# Designing a minibinder against a polyhydroxyalkanoic acid system protein

The target is a polyhydroxyalkanoic acid system protein from Pseudomonadota.

Target sequence: MADLHILREHSLGFAAARKIAFQWAEQAEQDFDMECTYVEGEGLDEVIFKRSGVSGMLQVSDSKFELSAKLGFLLGAFKDKIEAEIVKNLDQLLKPKAAAKAGAKKK

Starting binder, the first template: GPEEEEREIIRALLFLGFHLYLITGNVDVAEELALRIVALIMEEVEKMSGERRRRLKRALRRAARLIRRFFRRERRRARRERRRQ

Here is the predicted structure of the unmutated complex.
């Protein structure tokens, strides 16, 4: 059972999304010393990743990125709080605000 | 061991920040969320006692530094990719 489960919908299409997932796996191996296995399927690819302290799976399709991860004993004890913090702040940080307009930020 | 626990929490938090970048598509949002999560866990660690609290606080401070370094690199990478587009 995963301690953390996060889903992100996308409209990139499968070809572009699997390129991102593959680059994600390569970077995880290079920057985090993660053991990654890339499994190609029909309309669904999976990146299985593991290392001491974190393991799980990233699934990618034509419409979703879905991450399931176990975060080790300590972080697992706070999984509900971590997930709640992500969901709560993600919506607020990504939503357009009354003061924020399209193209207002150019740098 | 105790050193392994520190490495594990640092790795997990960095990796969490990395996948927040994937799901948000935004380096600034991902970094802010990752650092907020570090702060939330730090508050919980303060309720612990003894040497484990000290070790975990040290690990959390290091994780925050590494998260900032990681996202600094990602901003440069994103900027270069946009330019070459």
């Amino acid at each position: 059972m995963a301690d953390l489960h996060i889903l992100r919908e996308h409209s990139l299409g499968f070809a572009a999304a699997r390129k991102i997932a593959f680059q994600w796996a390569e970077q995880a191996e290079q920057d985090f010393d993660m053991e990654c296995t890339y499994v190609e399927g029909e309309g669904l690819d999976e990146v299985i990743f593991k290392r001491s302290g974190v393991s799980g799976m990233l699934q990618v399709s034509d419409s979703k990125f879905e991450l399931s991860a176990k975060l080790g004993f300590l972080l697992g004890a706070f999984k509900d709080k971590i997930e709640a913090e992500i969901v709560k702040n993600l919506d607020q940080l990504l939503k357009p605000k009354a003061a924020a307009k399209a193209g207002a930020k150019k740098k | 061991g105790p050193e392994e626990e520190e490495r594990e929490i640092i790795r997990a938090l960095l990796f969490l920040g990395f996948h927040l970048y994937l799901i948000t598509g935004n380096v600034d949002v991902a970094e802010e969320l990752a650092l907020r999560i570090v702060a939330l866990i730090m508050e919980e660690v303060e309720k612990m006692s003894g040497e484990r609290r000290r070790r975990l606080k040290r690990a959390l401070r290091r994780a925050a530094r590494l998260i900032r370094r990681f996202f600094r690199r990602e901003r440069r990478r994103a900027r270069r990719e946009r330019r070459r587009q």

All structures and effects described here come from computation, not from experiment.

## 1. F18L, I23A and E44D

This design scores level with the template, which is kept. Binder Phe18 lies against target Trp24, Gln27, Ala28 and Phe32, whereas Leu18 reaches only Trp24. Ala23 gives up packing with target Ile6 and Arg8 but retains a backbone hydrogen bond to Arg8, and Asp44 preserves the salt bridge to target Lys81. The contacts do not explain why the lost packing is tolerated.

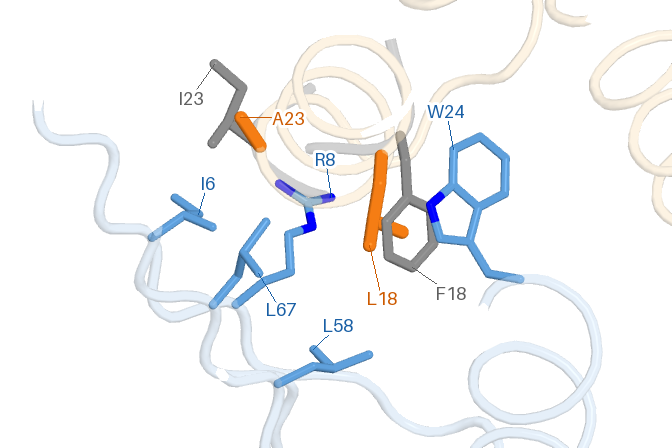
F18L and I23A near target Ile6, Arg8 and Trp24, with old side chains gray, new ones orange and target residues blue. Only one of the repeated predictions is pictured each time, with dashes for its possible hydrogen bonds; some don't hold up in repeat predictions, and the text doesn't count them.

## 2. L22E, I23V and V29I

These substitutions are predicted to worsen binding, and the model finds no reliable placement for the binder. Its Leu22 normally rests on target Trp24 and Leu58, an oily site where burying glutamate would probably be costly. The changes facing target Ile6 (position 23) and Leu93 (position 29) may also contribute.

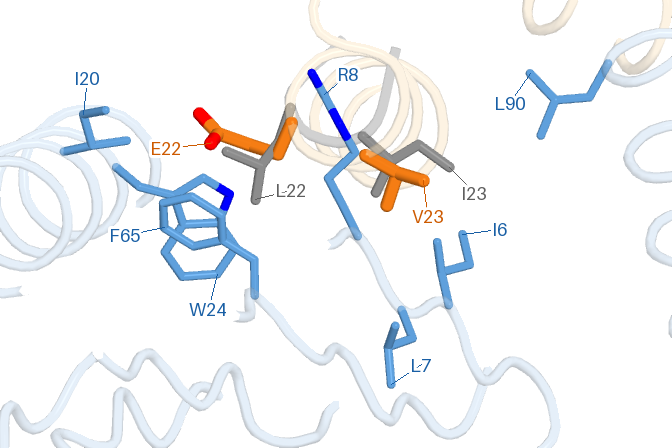
L22E and I23V with target Ile6, Arg8, Trp24 and Phe65.

## 3. R36W, L56F and F70L

The design scores below the template, and its docking is uncertain. Tryptophan replaces an arginine that hydrogen-bonds to target Asn89, while the other substitutions resize side chains touching target Leu74 and Phe32. Their effects cannot be separated.

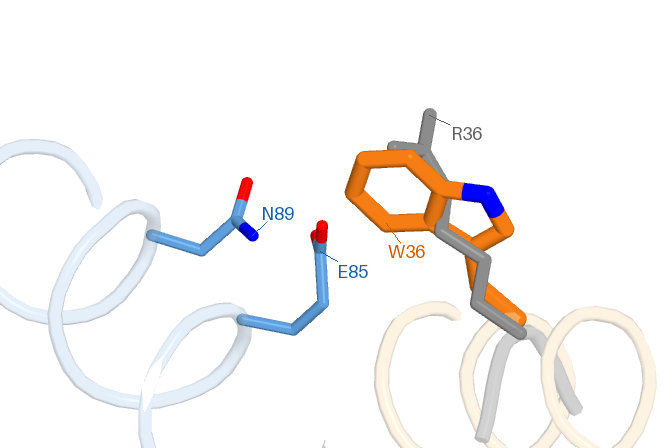
R36W beside target Glu85 and Asn89.

## 4. L22A, E44D and F70L

By the model, this combination is less likely to bind, and no convincing complex emerges. E44D was tolerated in design 1, so suspicion falls on the shortened hydrophobic side chains: position 22 against target Trp24 and Leu58, and position 70 against Phe32.

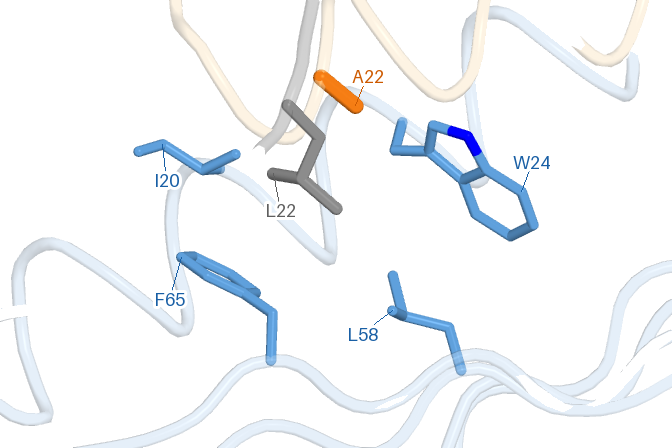
L22A with target Ile20, Trp24, Leu58 and Phe65.

## 5. R36N

This single substitution is predicted to bind worse, leaving the binder's position unresolved. Arg36, in the binder's second helix, both touches and hydrogen-bonds to target Asn89. Asparagine is also polar, but may be too short to reach.

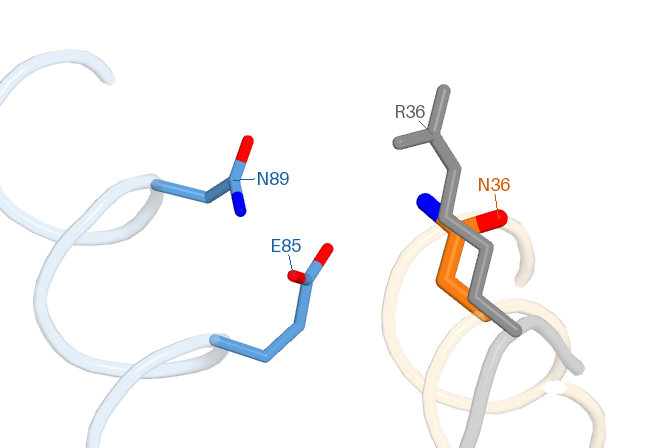
R36N beside target Glu85 and Asn89.

## 6. A12L, R52I and E74K

The design ranks below the template and has no dependable binding geometry. Binder Ala12 sits against target Leu75, where leucine may be too bulky. Lys74 replaces a glutamate that hydrogen-bonds to target Gln27, and binder Arg52 had only grazed the target.

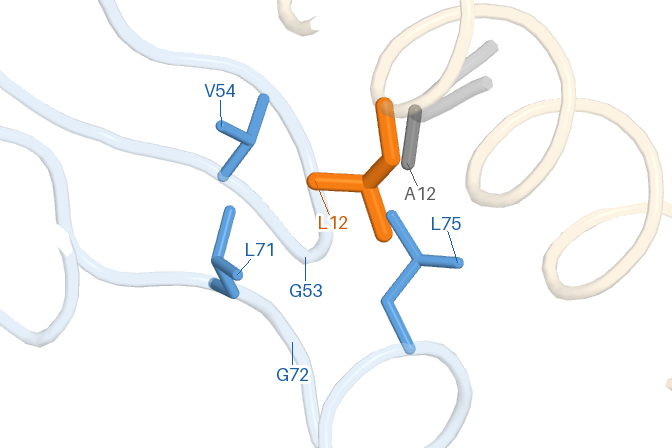
A12L among target Val54, Leu71 and Leu75.

## 7. R11T, H19A and I23M

This design is predicted to bind better and becomes the template. Thr11 gives up contacts with target Ser52 and Val54 but removes a positive charge close to target Arg51. Ala19 largely withdraws from target Leu67, while flexible Met23 reaches Leu67 and Phe65 as well as Ile6. Reduced repulsion and deeper packing are both plausible causes.

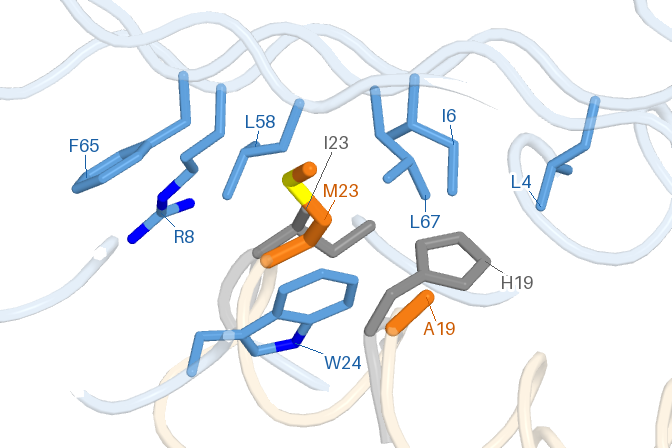
I23M and H19A with target Ile6, Phe65 and Leu67.

## 8. F18H

With this one substitution the design scores far above the template, and it is carried forward. Like phenylalanine, histidine lays a flat ring against target Trp24, Gln27, Ala28 and Phe32. It also makes hydrogen bonds with Trp24, involving both side chain and backbone. The gain probably comes from adding polar bonds while preserving the ring's fit.

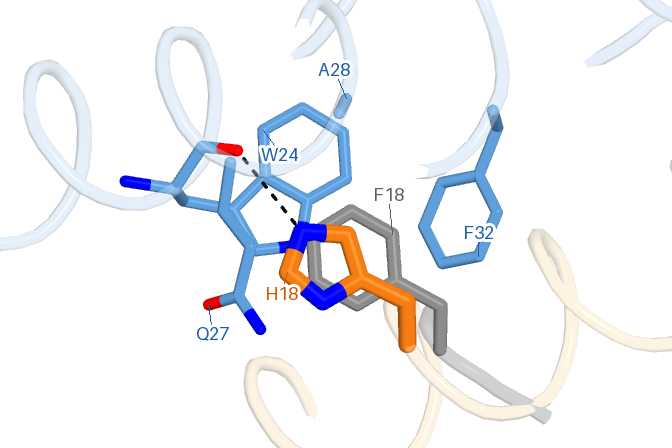
F18H with target Trp24, Gln27, Ala28 and Phe32.

## 9. M23L

Leucine here makes the design less likely to bind, by the model. In the current template, Met23 contacts target Ile6, Leu7, Arg8, Phe65 and Leu67; Leu23 misses Leu7 and Phe65. Both side chains are hydrophobic, so methionine's longer, unbranched shape seems to be what matters.

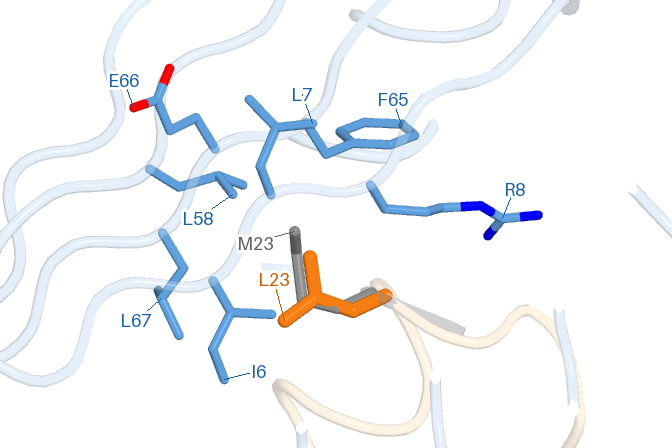
M23L with target Ile6, Leu7, Phe65 and Leu67.

## 10. L40M, E74L and R77I

The design scores below the template. Met40 touches target Lys81 and Ile82 just as leucine did. In the binder's third helix, Leu74 cannot make glutamate's hydrogen bond to target Gln27, and neither it nor Ile77 holds a lasting contact. The missing bond is a possible cause.

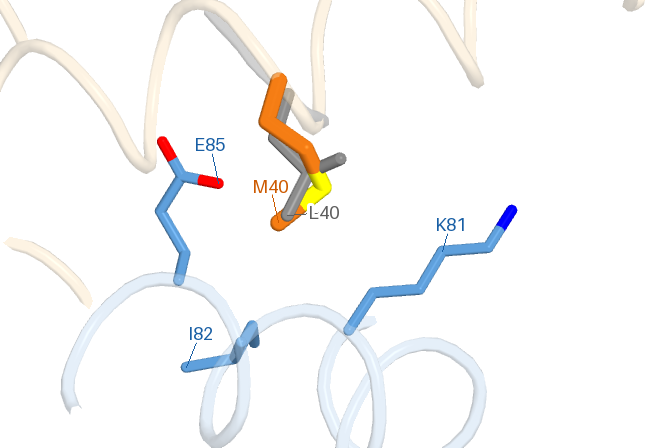
L40M with target Lys81, Ile82 and Glu85.

## 11. L33F

Predicted binding worsens. Binder Leu33 meets target Asn89 and Leu90; phenylalanine keeps Asn89 and trades Leu90 for Glu85, Ile86 and Leu93. Meanwhile binder Leu20 loses target Ile86, and binder Arg36 no longer packs against Asn89. The larger ring appears to make its contacts at its neighbours' expense.

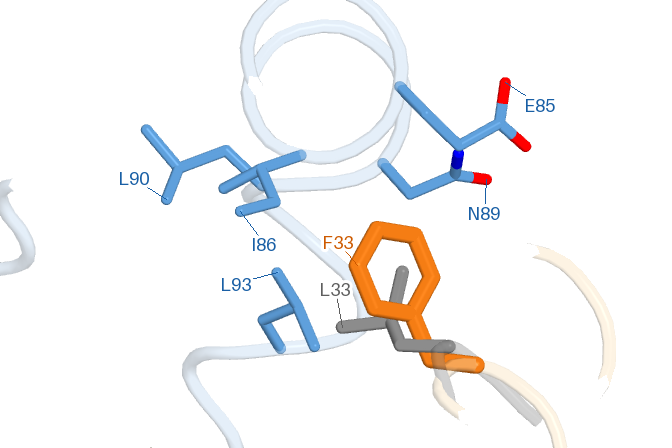
L33F with target Glu85, Ile86, Asn89, Leu90 and Leu93.

## 12. E8F

This design is predicted to bind far worse. Binder Glu8 hydrogen-bonds to Ser52 in a target loop. Phenylalanine still touches the serine but cannot form that bond, suggesting that a hydrophobic ring is a poor match for this polar site.

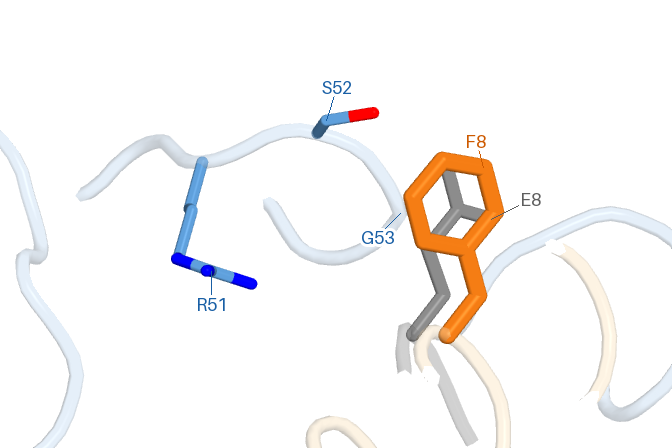
E8F beside target Arg51, Ser52 and Gly53.

## 13. L14I, F15M and H18Q

The design falls far below the template. Ile14 retains target Phe32, but Met15 loses phenylalanine's contact with target Trp24. Gln18 touches only Phe32 and makes none of histidine's hydrogen bonds. Releasing Trp24 at two positions is a likely cause, although binder Glu8 also loses target Ser52.

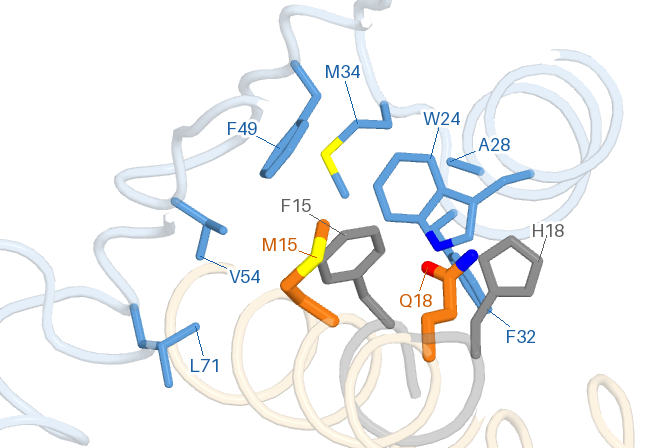
F15M and H18Q with target Trp24, Phe32, Met34 and Phe49.

## 14. M48I

The score is essentially unchanged, and the template stays. Met48, in a binder loop, only brushes target Leu74, so little is lost when isoleucine makes no consistent contact. Binder Arg36 exchanges target Asn89 for a salt bridge with Glu85, suggesting that either partner can serve.

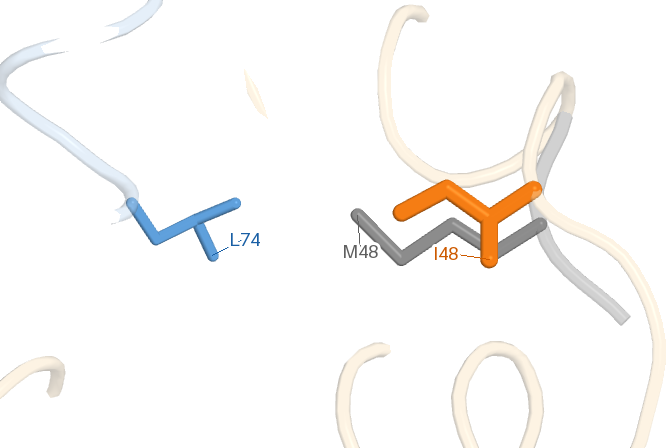
M48I near target Leu74.

## 15. L13Y, L22F and L33M

By the model, this design is much less likely to bind. Tyr13 stays on target Leu75, Phe22 adds target Ile20 and Ala21, and Met33 adds target Ile86. Elsewhere, binder Ala12, His18 and Ile41 lose target Val54, Ala28 and Leu75, respectively. The added bulk may prevent the helices from seating closely.

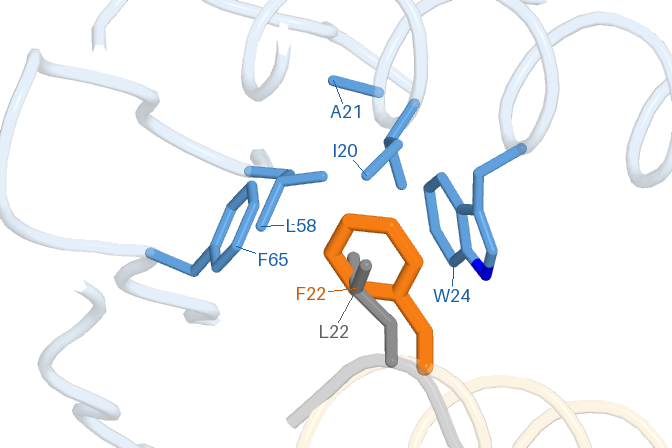
L22F with target Ile20, Ala21, Trp24, Leu58 and Phe65.

## 16. E8H, I9F and T24M

The combination scores far below the template. His8 keeps the hydrogen bond to target Ser52 but loses glutamate's charge and packing. Phe9 extends from target Leu74 to Leu75 and Phe78, and Met24 stays on target Leu90. Binder Leu22 and Leu33 lose target Phe65 and Leu90, but the contacts single out no culprit.

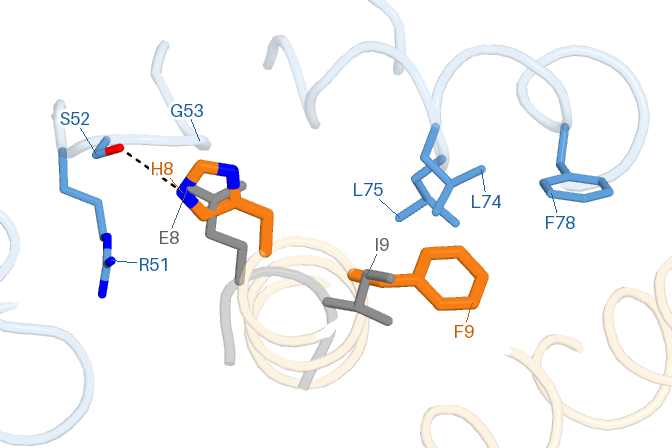
E8H and I9F with target Ser52, Leu74, Leu75 and Phe78.

## 17. I9F, A12G and L40A

This design is predicted to bind better and replaces the template. Phe9 again covers target Leu74, Leu75 and Phe78, so I9F alone is unlikely to explain the decline in design 16. Gly12 gives up target Val54 and may leave room for the ring. Ala40 trades target Ile82 for Glu85 while keeping Lys81. No substitution can be credited individually.

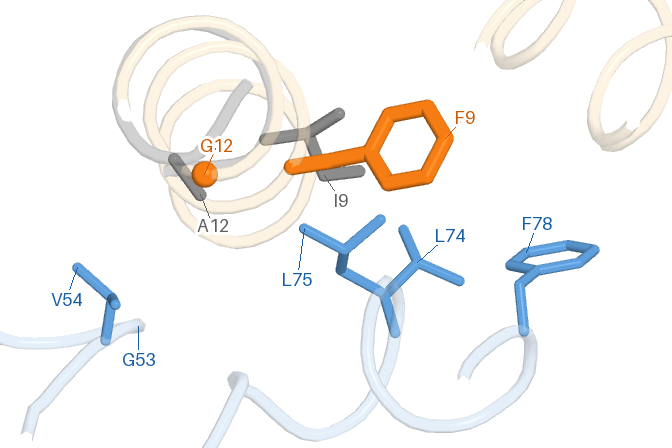
I9F and A12G with target Val54, Leu74, Leu75 and Phe78.

## What the predictions favor

Design 17 is the best overall, scoring far above the start with a confidently modelled interface. It carries I9F, R11T, A12G, F18H, H19A, I23M and L40A.

Final binder: GPEEEEREFITGLLFLGHALYLMTGNVDVAEELALRIVAAIMEEVEKMSGERRRRLKRALRRAARLIRRFFRRERRRARRERRRQ

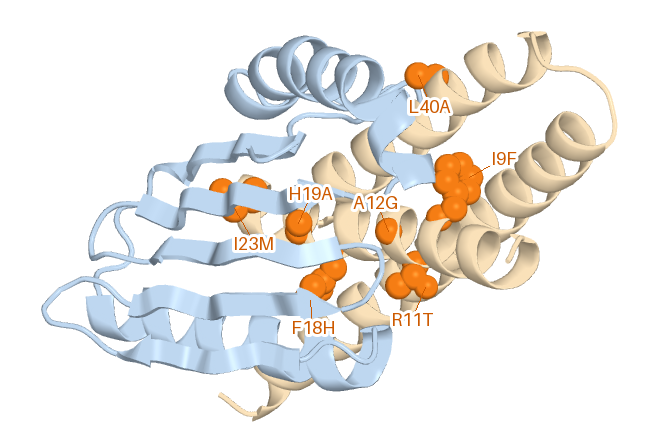
The final complex, with the target pale blue, the binder pale orange and the substituted side chains as orange spheres.

The binder's first helix carries much of the interface. The clearest predicted preferences are for His18, a hydrogen-bonding ring against target Trp24; Met23, a long hydrophobic side chain reaching target Phe65 and Leu67; and Glu8, an acidic partner for target Ser52. Combined substitutions give weaker support for aromatic rings at binder positions 9 and 15, leucine at 22, an uncharged residue at 11 and small residues at 12, 19 and 40.

In the second helix, the predictions favor leucine over phenylalanine at 33 and arginine's long reach at 36, toward target Asn89 or Glu85. Binder Glu44 pairs with target Lys81, and binder Glu74 in the third helix with target Gln27.

The model argues against replacing these polar partners with hydrophobic residues, placing charge at position 22, or adding bulk at 22 and 33, where new contacts came with losses elsewhere.